# Side-chain chemistry at a nanobody interface with a LysR-type domain

An arginine projects from a helix of the target, an HTH lysR-type domain-containing protein, and meets two acidic side chains of the starting nanobody.

Target sequence: MSKPRLKLHVRILSNDEIAFGPGKAELLEAIQRTGSISQAAKSMNMSYRRAWQLVDTMNQCFDSALVETQTGGTHGGGAVVTEFGQTILKKFRIMENQAAQAIQQDFDELSGLLKRKE

Starting nanobody: QVQLQESGGGLVQPGGSLRLSCAASGFTFSSYIMYWVRQAPEKGLEWVSTIFSDGNRKYYKESVKGRFTVSRDNAKNTLYLQMNSLKPEDAAQYYCATPDEDNVNEDNDYRGQGTQVTVSS

Predicted complex (target, then binder):
Amino acid sequence: MSKPRLKLHVRILSNDEIAFGPGKAELLEAIQRTGSISQAAKSMNMSYRRAWQLVDTMNQCFDSALVETQTGGTHGGGAVVTEFGQTILKKFRIMENQAAQAIQQDFDELSGLLKRKE
Amino acid sequence: QVQLQESGGGLVQPGGSLRLSCAASGFTFSSYIMYWVRQAPEKGLEWVSTIFSDGNRKYYKESVKGRFTVSRDNAKNTLYLQMNSLKPEDAAQYYCATPDEDNVNEDNDYRGQGTQVTVSS
Repeated sequence: MSKPRLKLHVRILSNDEIAFGPGKAELLEAIQRTGSISQAAKSMNMSYRRAWQLVDTMNQCFDSALVETQTGGTHGGGAVVTEFGQTILKKFRIMENQAAQAIQQDFDELSGLLKRKE
Repeated sequence: QVQLQESGGGLVQPGGSLRLSCAASGFTFSSYIMYWVRQAPEKGLEWVSTIFSDGNRKYYKESVKGRFTVSRDNAKNTLYLQMNSLKPEDAAQYYCATPDEDNVNEDNDYRGQGTQVTVSS
């Protein structure tokens, strides 16, 4: 039996560009896990080109790079999420939690009004 | 709901030109990366060009560099592809597309119905 769940999507816009959001956060976590943009992309079912474009967007939108590449490795070389990137990711996840907590009571009330179908 | 509608395809001779348009609605077009892909009969989707939201960062598949120009008009929510010096290998169904910025898995990308480009002598 599944219970109602809250799905919250937060996006940070800078100069009308989407600088950060759930997909970019997930990509940073995947790069941390794998040490590789190529492997992170595979784990998320995206092309290397797509992953590189997302990294480029993040690195351009913020004051410092969130991801740095290292001397070449297999399948597109090694990569690291910088200390600045880890800070951005941490703050973003905190923002998501705080936003969800702030609306939790109203969500619980709405959940009680959802129609039980079948 | 995201809607993308391509137009401007047609029949041209080798060396000819076409300008494709993609009308966008249902999202904040000016914030999204946009791209063109194409598909020849019984072939997979092939990336052609990407343009970032600022309209300045543009990237091209090597085989189309110098011949194709991607552009956007954010005030009109329209993406363009100017195709010059067309070759038979450029014949395909052309689609405009954009990522789902909340789920960046390419299976979740939005894509229009496409417009046909035919190149024949």

Every structure and effect described here is computed by modelling the complex, and none is measured. Numbering runs sequentially along each chain and follows no antibody scheme.

The binder's CDR3 surrounds that arginine, target R50, and the nearby N45–S47 loop, while CDR2 faces target E17 and the helix from Q53 to Q60. Each round mutates the working design, the best so far, and only mutations from an improved variant are carried forward.

## 1. S53R+N105R

Compared with the starting design, the binder carrying S53R+N105R shows a loss of predicted affinity. Beforehand, S53 in CDR2 grazes target E17, and N105 in CDR3 hydrogen-bonds to and rests against target N45. The variant cannot be placed with confidence, though two long, cationic side chains may fit poorly where short ones sit.

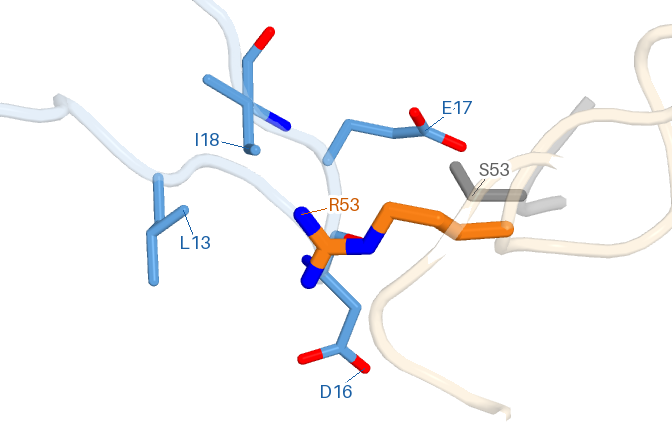
Binder S53R near target L13, D16, E17 and I18, with the old side chain gray, the new one orange and target residues blue. Each close-up shows one of several predicted models, with close polar atoms joined by dashes; a bond that most other predictions lack is treated as absent in the text.

## 2. Y32Q+D109Q

Y32Q+D109Q is predicted to make the binder less sticky toward the target. Y32 in CDR1 ordinarily hydrogen-bonds to target R11 and lies against I18, while D109 in CDR3 forms a salt bridge with target R50. No reliable arrangement emerges afterwards; losing either the ring or the charge could be responsible.

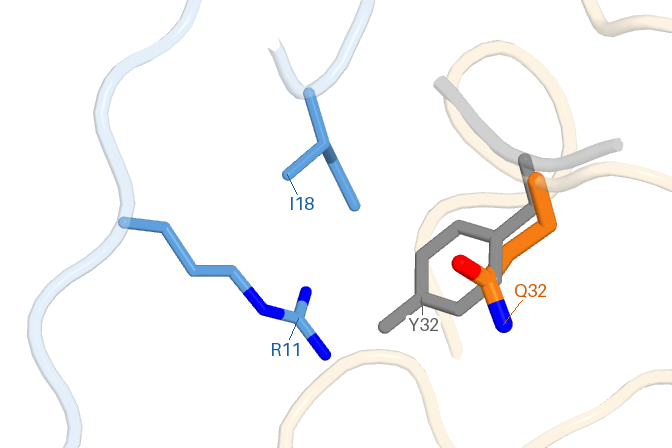
Binder Y32Q with target R11 and I18.

## 3. F52G+R57Y

With F52G+R57Y in CDR2, predicted binding falls sharply. Binder F52 leans on target Q53, and binder R57 pairs with target E17 and D56 while hydrogen-bonding to Q60. The new contacts are uncertain, but glycine offers no side chain for packing and tyrosine no charge for these acids.

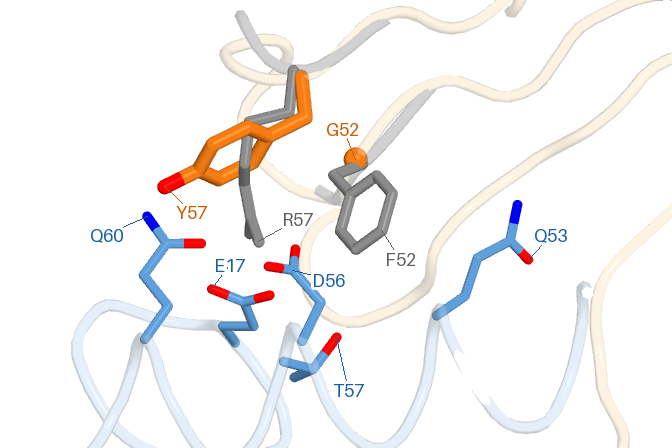
Binder F52G+R57Y, overlaid on the earlier pose, with target E17, Q53, D56, T57 and Q60.

## 4. S30D+D109K

Relative to the working design, S30D+D109K brings a large loss of computed affinity. S30 in CDR1 only brushes target D16, whereas binder D109 pairs with target R50. The variant's position is unresolved. Each mutation would bring like charges together, so repulsion is plausible at either site.

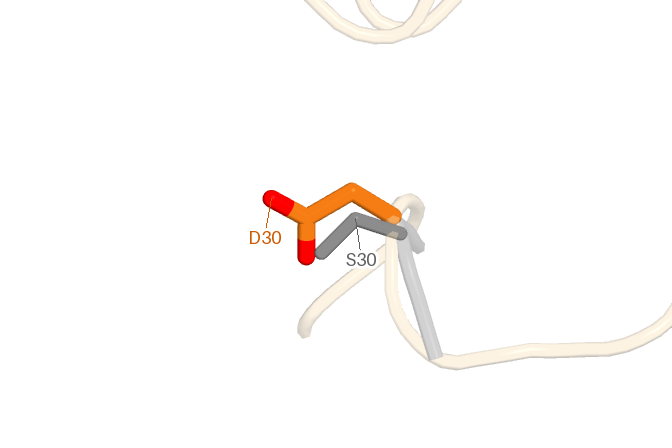
Binder S30D, with no target residue close enough to be drawn.

## 5. D54S+N56R

D54S+N56R renders the modelled binder stickier, and both mutations join the working design. Neither original CDR2 residue holds a steady target contact. Now S54 packs against target E17 and hydrogen-bonds to it through backbone and side chain, while R56 reaches the backbone of target N15. Binder Y59 gains a hydrogen bond to target D56, although binder S31 loses its bond to target D16. A more positive loop probably suits this acidic patch.

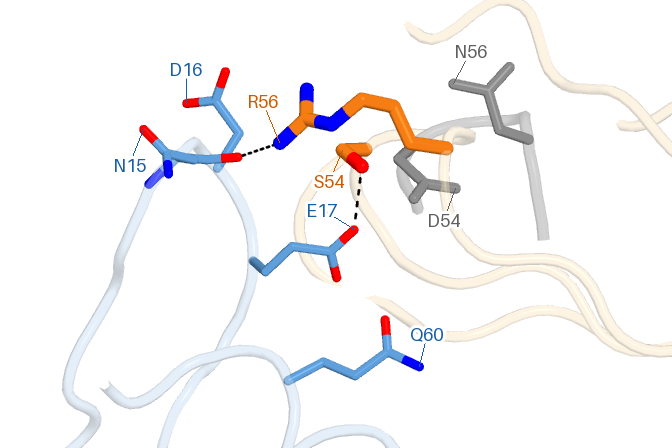
Binder D54S+N56R with target N15, D16, E17 and Q60.

## 6. N103Y+V104L

With N103Y+V104L in CDR3, predicted binding falls. Binder N103 has no steady partner, whereas Y103 packs against and hydrogen-bonds to target K7 and H9. Binder L104 keeps valine's contacts with target G23 and M46, trades M44 for L54, and hydrogen-bonds through its backbone to R50. These seemingly favorable contacts do not explain the decline.

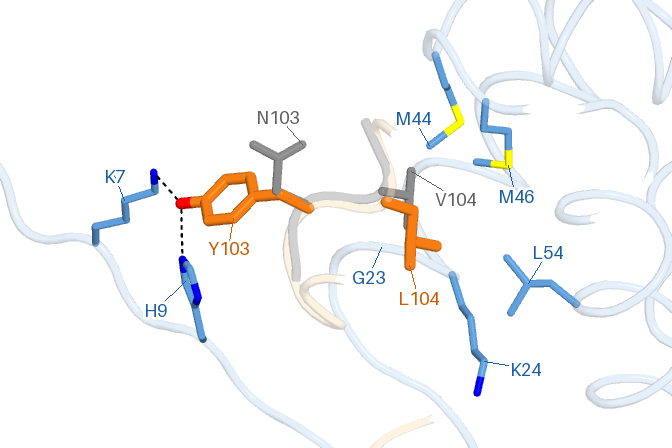
Binder N103Y+V104L with target K7, H9, G23, M44, M46 and L54.

## 7. G55V+D107T

Against the working design, the G55V+D107T binder shows a large loss of expected affinity. G55 in CDR2 skims target E17, and D107 in CDR3 hydrogen-bonds to target N45; neither replacement keeps a steady contact. Binder S54 also loses its packing and side-chain bond with target E17. Valine may distort a turn suited to glycine, and threonine may not reach its partner.

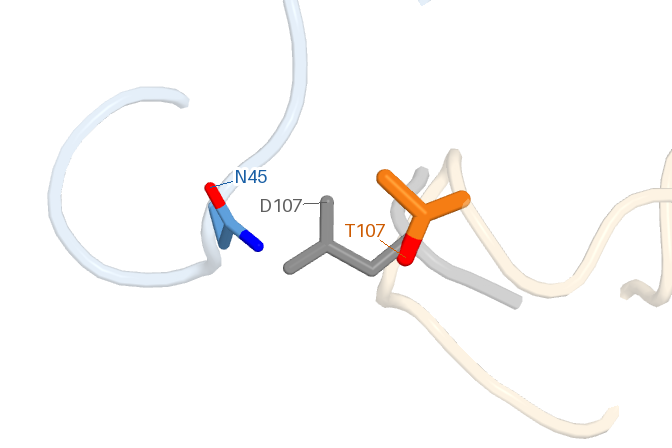
Binder D107T with target N45.

## 8. Y32I+Y35H

Y32I+Y35H, both in CDR1, leaves the binder far less sticky in the prediction. Binder Y32 now only grazes target R11, but binder Y35 hydrogen-bonds to target R50. The mutant has no dependable placement. The shorter histidine may miss the arginine, although a cost from isoleucine cannot be excluded.

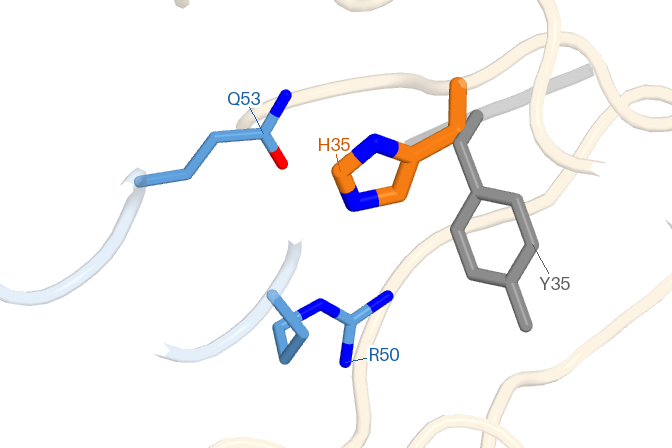
Binder Y35H with target R50 and Q53.

## 9. E106N+D109Q

With E106N+D109Q in CDR3, computed binding drops steeply. Binder E106 hydrogen-bonds to target N45 and S47, lies against M46 and, like binder D109, forms a salt bridge with target R50. The resulting geometry is uncertain, but neutral amides cannot balance the arginine's charge, a likely source of the loss.

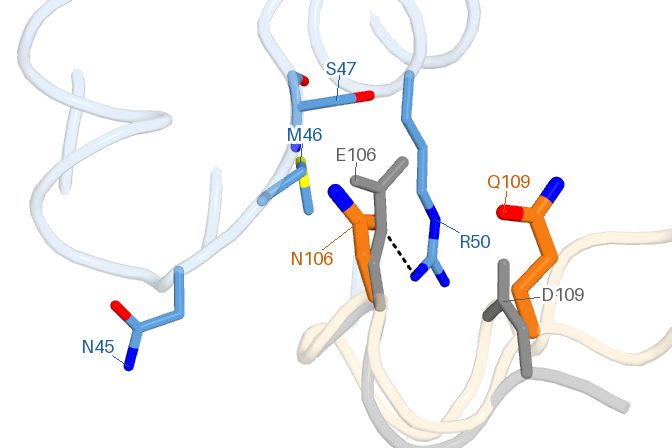
Binder E106N+D109Q with target N45, M46, S47 and R50.

## 10. S53N+Y59T

The binder carrying S53N+Y59T in CDR2 has much lower predicted affinity than the working design. Binder S53 lightly touches target D16 and E17, while binder Y59 lies across target Q53 and D56, hydrogen-bonding to the latter. No trustworthy complex results. Threonine probably lacks tyrosine's reach, and asparagine may crowd its surroundings.

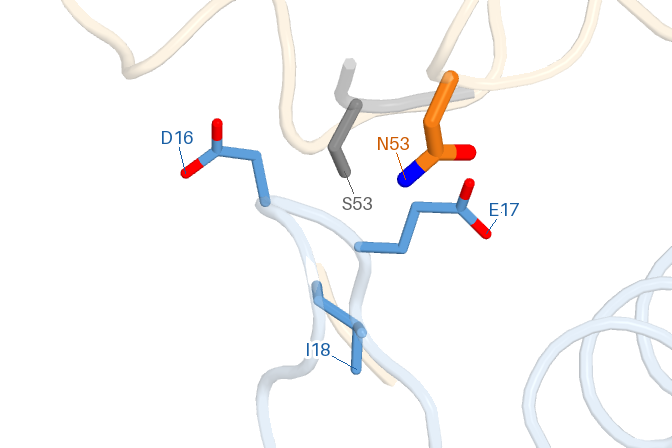
Binder S53N with target D16, E17 and I18.

## 11. F52H+E101F

F52H+E101F is expected to make the binder far less sticky. F52 in CDR2 rests on target Q53 and T57, and E101 in CDR3 skirts target R11, I18, G23 and K24. Their replacements cannot be located confidently. Histidine may pack less well, while phenylalanine removes an acid from basic surroundings.

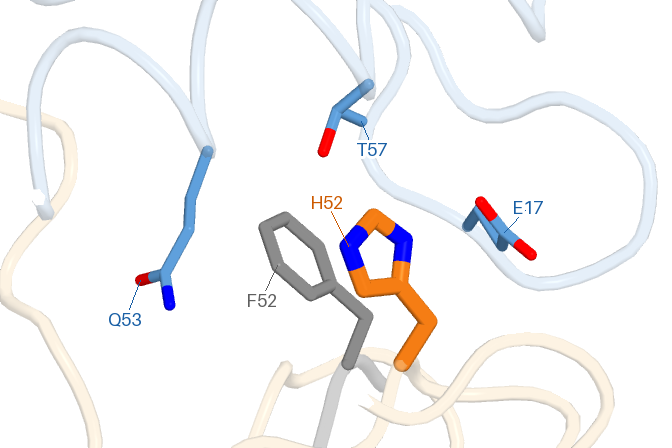
Binder F52H with target E17, Q53 and T57.

## 12. F52W+V104L

With F52W+V104L in place, predicted binding rises, and the pair is carried forward. Where binder F52 touches target Q53 and T57, tryptophan spans E17, T57 and Q60 and hydrogen-bonds to T57. Binder L104 keeps target G23 and M46, gives up M44 and bonds through its backbone to R50, while binder S54 loosens its hold on target E17. Since V104L also appears in the unfavorable round 6, the broad indole is the likelier contributor, but neither mutation is tested alone.

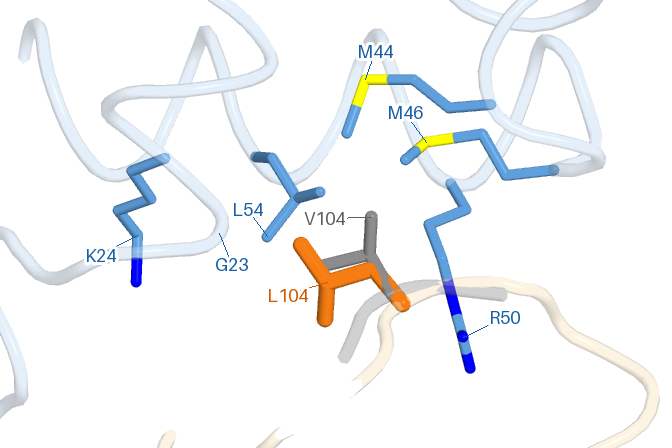
Binder V104L with target G23, K24, M44, M46, R50 and L54.

## 13. S54D+N105E

Compared with the new working design, S54D+N105E causes a large loss of modelled affinity. Binder S54 touches target D16 and makes a backbone hydrogen bond to E17, while binder N105 sits against target N45. The variant adopts no clear orientation. Restoring aspartate beside two target acids may cause repulsion, and glutamate may be too long for its site.

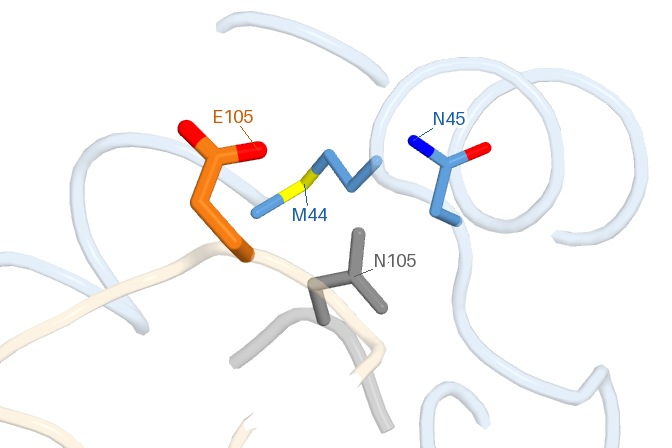
Binder N105E, overlaid on the earlier pose, with target M44 and N45.

## 14. R57H+E106Q

R57H+E106Q makes the binder much less sticky by prediction. In the working design, R57 pairs with target D56 and leans on Q60, and E106 pairs with target R49 and R50. The new interface is undetermined. Glutamine preserves glutamate's size and histidine is mostly neutral, which suggests that lost charge matters at one or both positions.

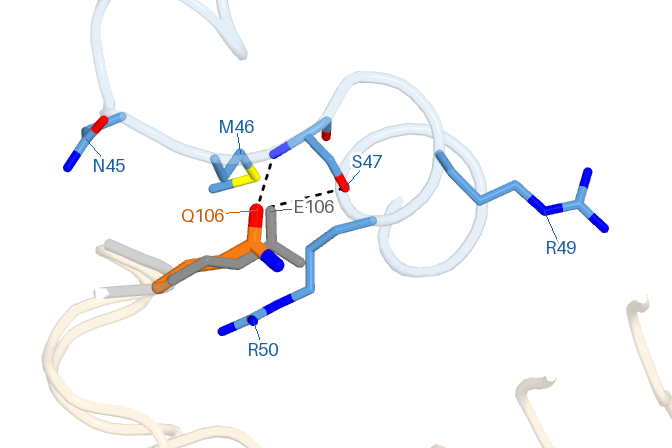
Binder E106Q with target N45, M46, S47, R49 and R50.

## 15. W52K+R56N

With W52K+R56N in CDR2, expected binding falls a long way. Of tryptophan's contacts with target E17, T57 and Q60, lysine retains only packing against T57. Binder N56 lacks arginine's bond to the target N15 backbone. Reduced surface and reach apparently outweigh the contacts that CDR1 regains with target R11, D16 and I18.

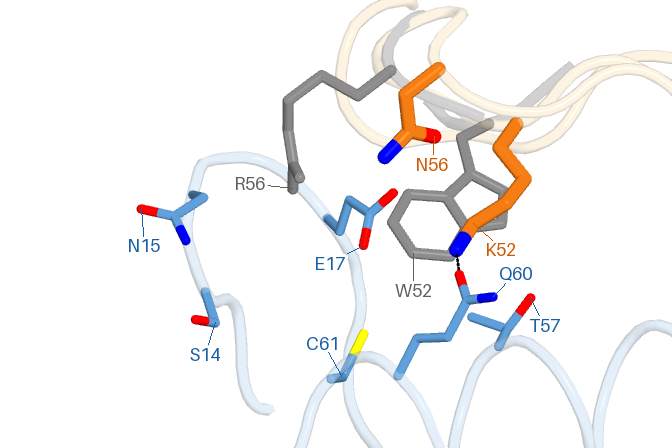
Binder W52K+R56N with target N15, E17, T57 and Q60.

## 16. P99V+N105S

The binder carrying P99V+N105S in CDR3 shows a large gain in predicted affinity and becomes the working design. V99 packs against target R50 as proline does, and S105 hydrogen-bonds to target N45 where asparagine only rests against it. Elsewhere, binder T50 and S54 gain hydrogen bonds to target R49 and E17, respectively. Binder W52 picks up target Q53 but loses Q60 and its bond to T57. Removing proline's constraint or shortening residue 105 may let CDR3 settle better; their shares cannot be separated.

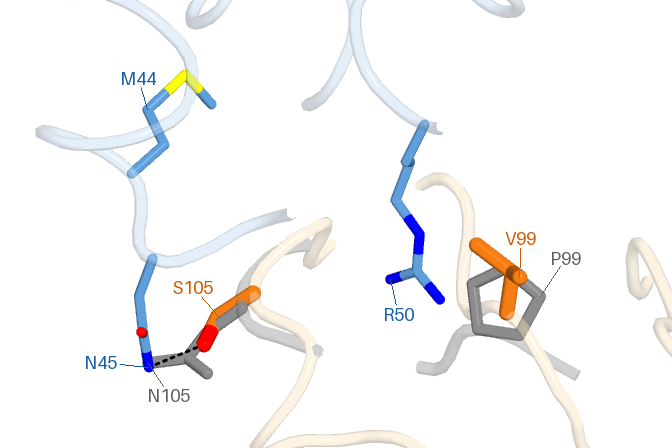
Binder P99V+N105S with target M44, N45 and R50.

## 17. R57Q+E101F

R57Q+E101F renders the modelled binder far less sticky. Binder R57 now forms a salt bridge with target E17, lies along T57 and hydrogen-bonds to Q60, while binder E101 touches target I18. No convincing fit is found for the variant. Both mutations remove charges that probably complement the nearby target surface.

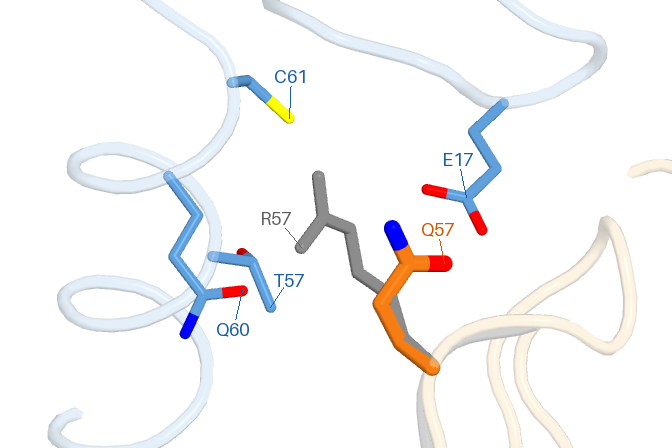
Binder R57Q, overlaid on the earlier pose, with target E17, T57, Q60 and C61.

## 18. R56N+E106D

With R56N+E106D in place, computed binding falls sharply. Binder N56 again fails to reach target N15. Binder D106 keeps the salt bridge with target R50 but loses packing against S47 and R50 and the bond to the S47 side chain. Binder R57 also switches its salt bridge from target E17 to D56. Glutamate's length may matter alongside its charge, although R56N could account for the decline.

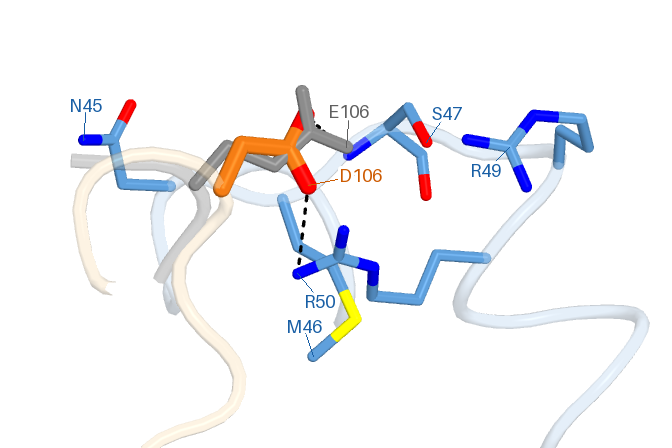
Binder E106D with target N45, M46, S47, R49 and R50.

## The final design and what the target favors

The best design comes from round 16. It carries F52W+D54S+N56R+P99V+V104L+N105S and is predicted to bind far better than the starting nanobody.

Final sequence: QVQLQESGGGLVQPGGSLRLSCAASGFTFSSYIMYWVRQAPEKGLEWVSTIWSSGRRKYYKESVKGRFTVSRDNAKNTLYLQMNSLKPEDAAQYYCATVDEDNLSEDNDYRGQGTQVTVSS

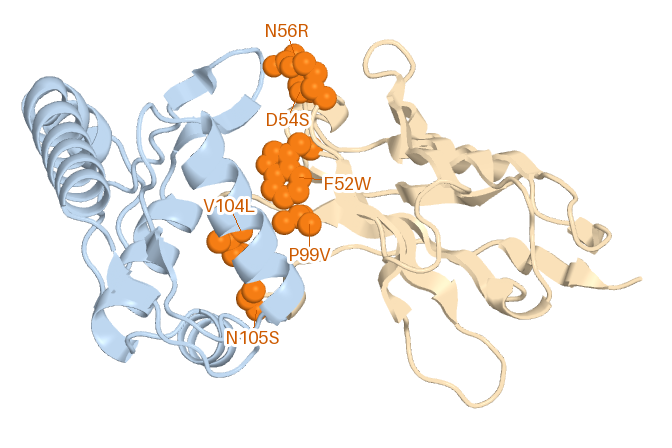
The whole final complex, with the target pale blue, the binder pale orange and side chains that differ from the start as orange spheres.

Because mutations come in pairs, preferences at single positions remain inferences. In CDR3, the predictions favor acids facing the target's arginines: glutamate at 106 and aspartate at 109 for target R50, with the unvaried D102 meeting target R11. They also favor valine at 99 against target R50, leucine at 104 among target M44, M46 and L54, and serine at 105 with aspartate at 107 to hydrogen-bond to target N45.

In CDR2, the predictions favor broad aromatics, tryptophan at 52 and tyrosine at 59, across the target helix. Arginines at 56 and 57 reach target N15 and E17, with small, neutral residues at binder positions 53 to 55. The predictions disfavor adding acids near target D16 and E17, shrinking the aromatics, lengthening binder residue 105, replacing the CDR2 arginines, and neutralizing or reversing the charges around target R50.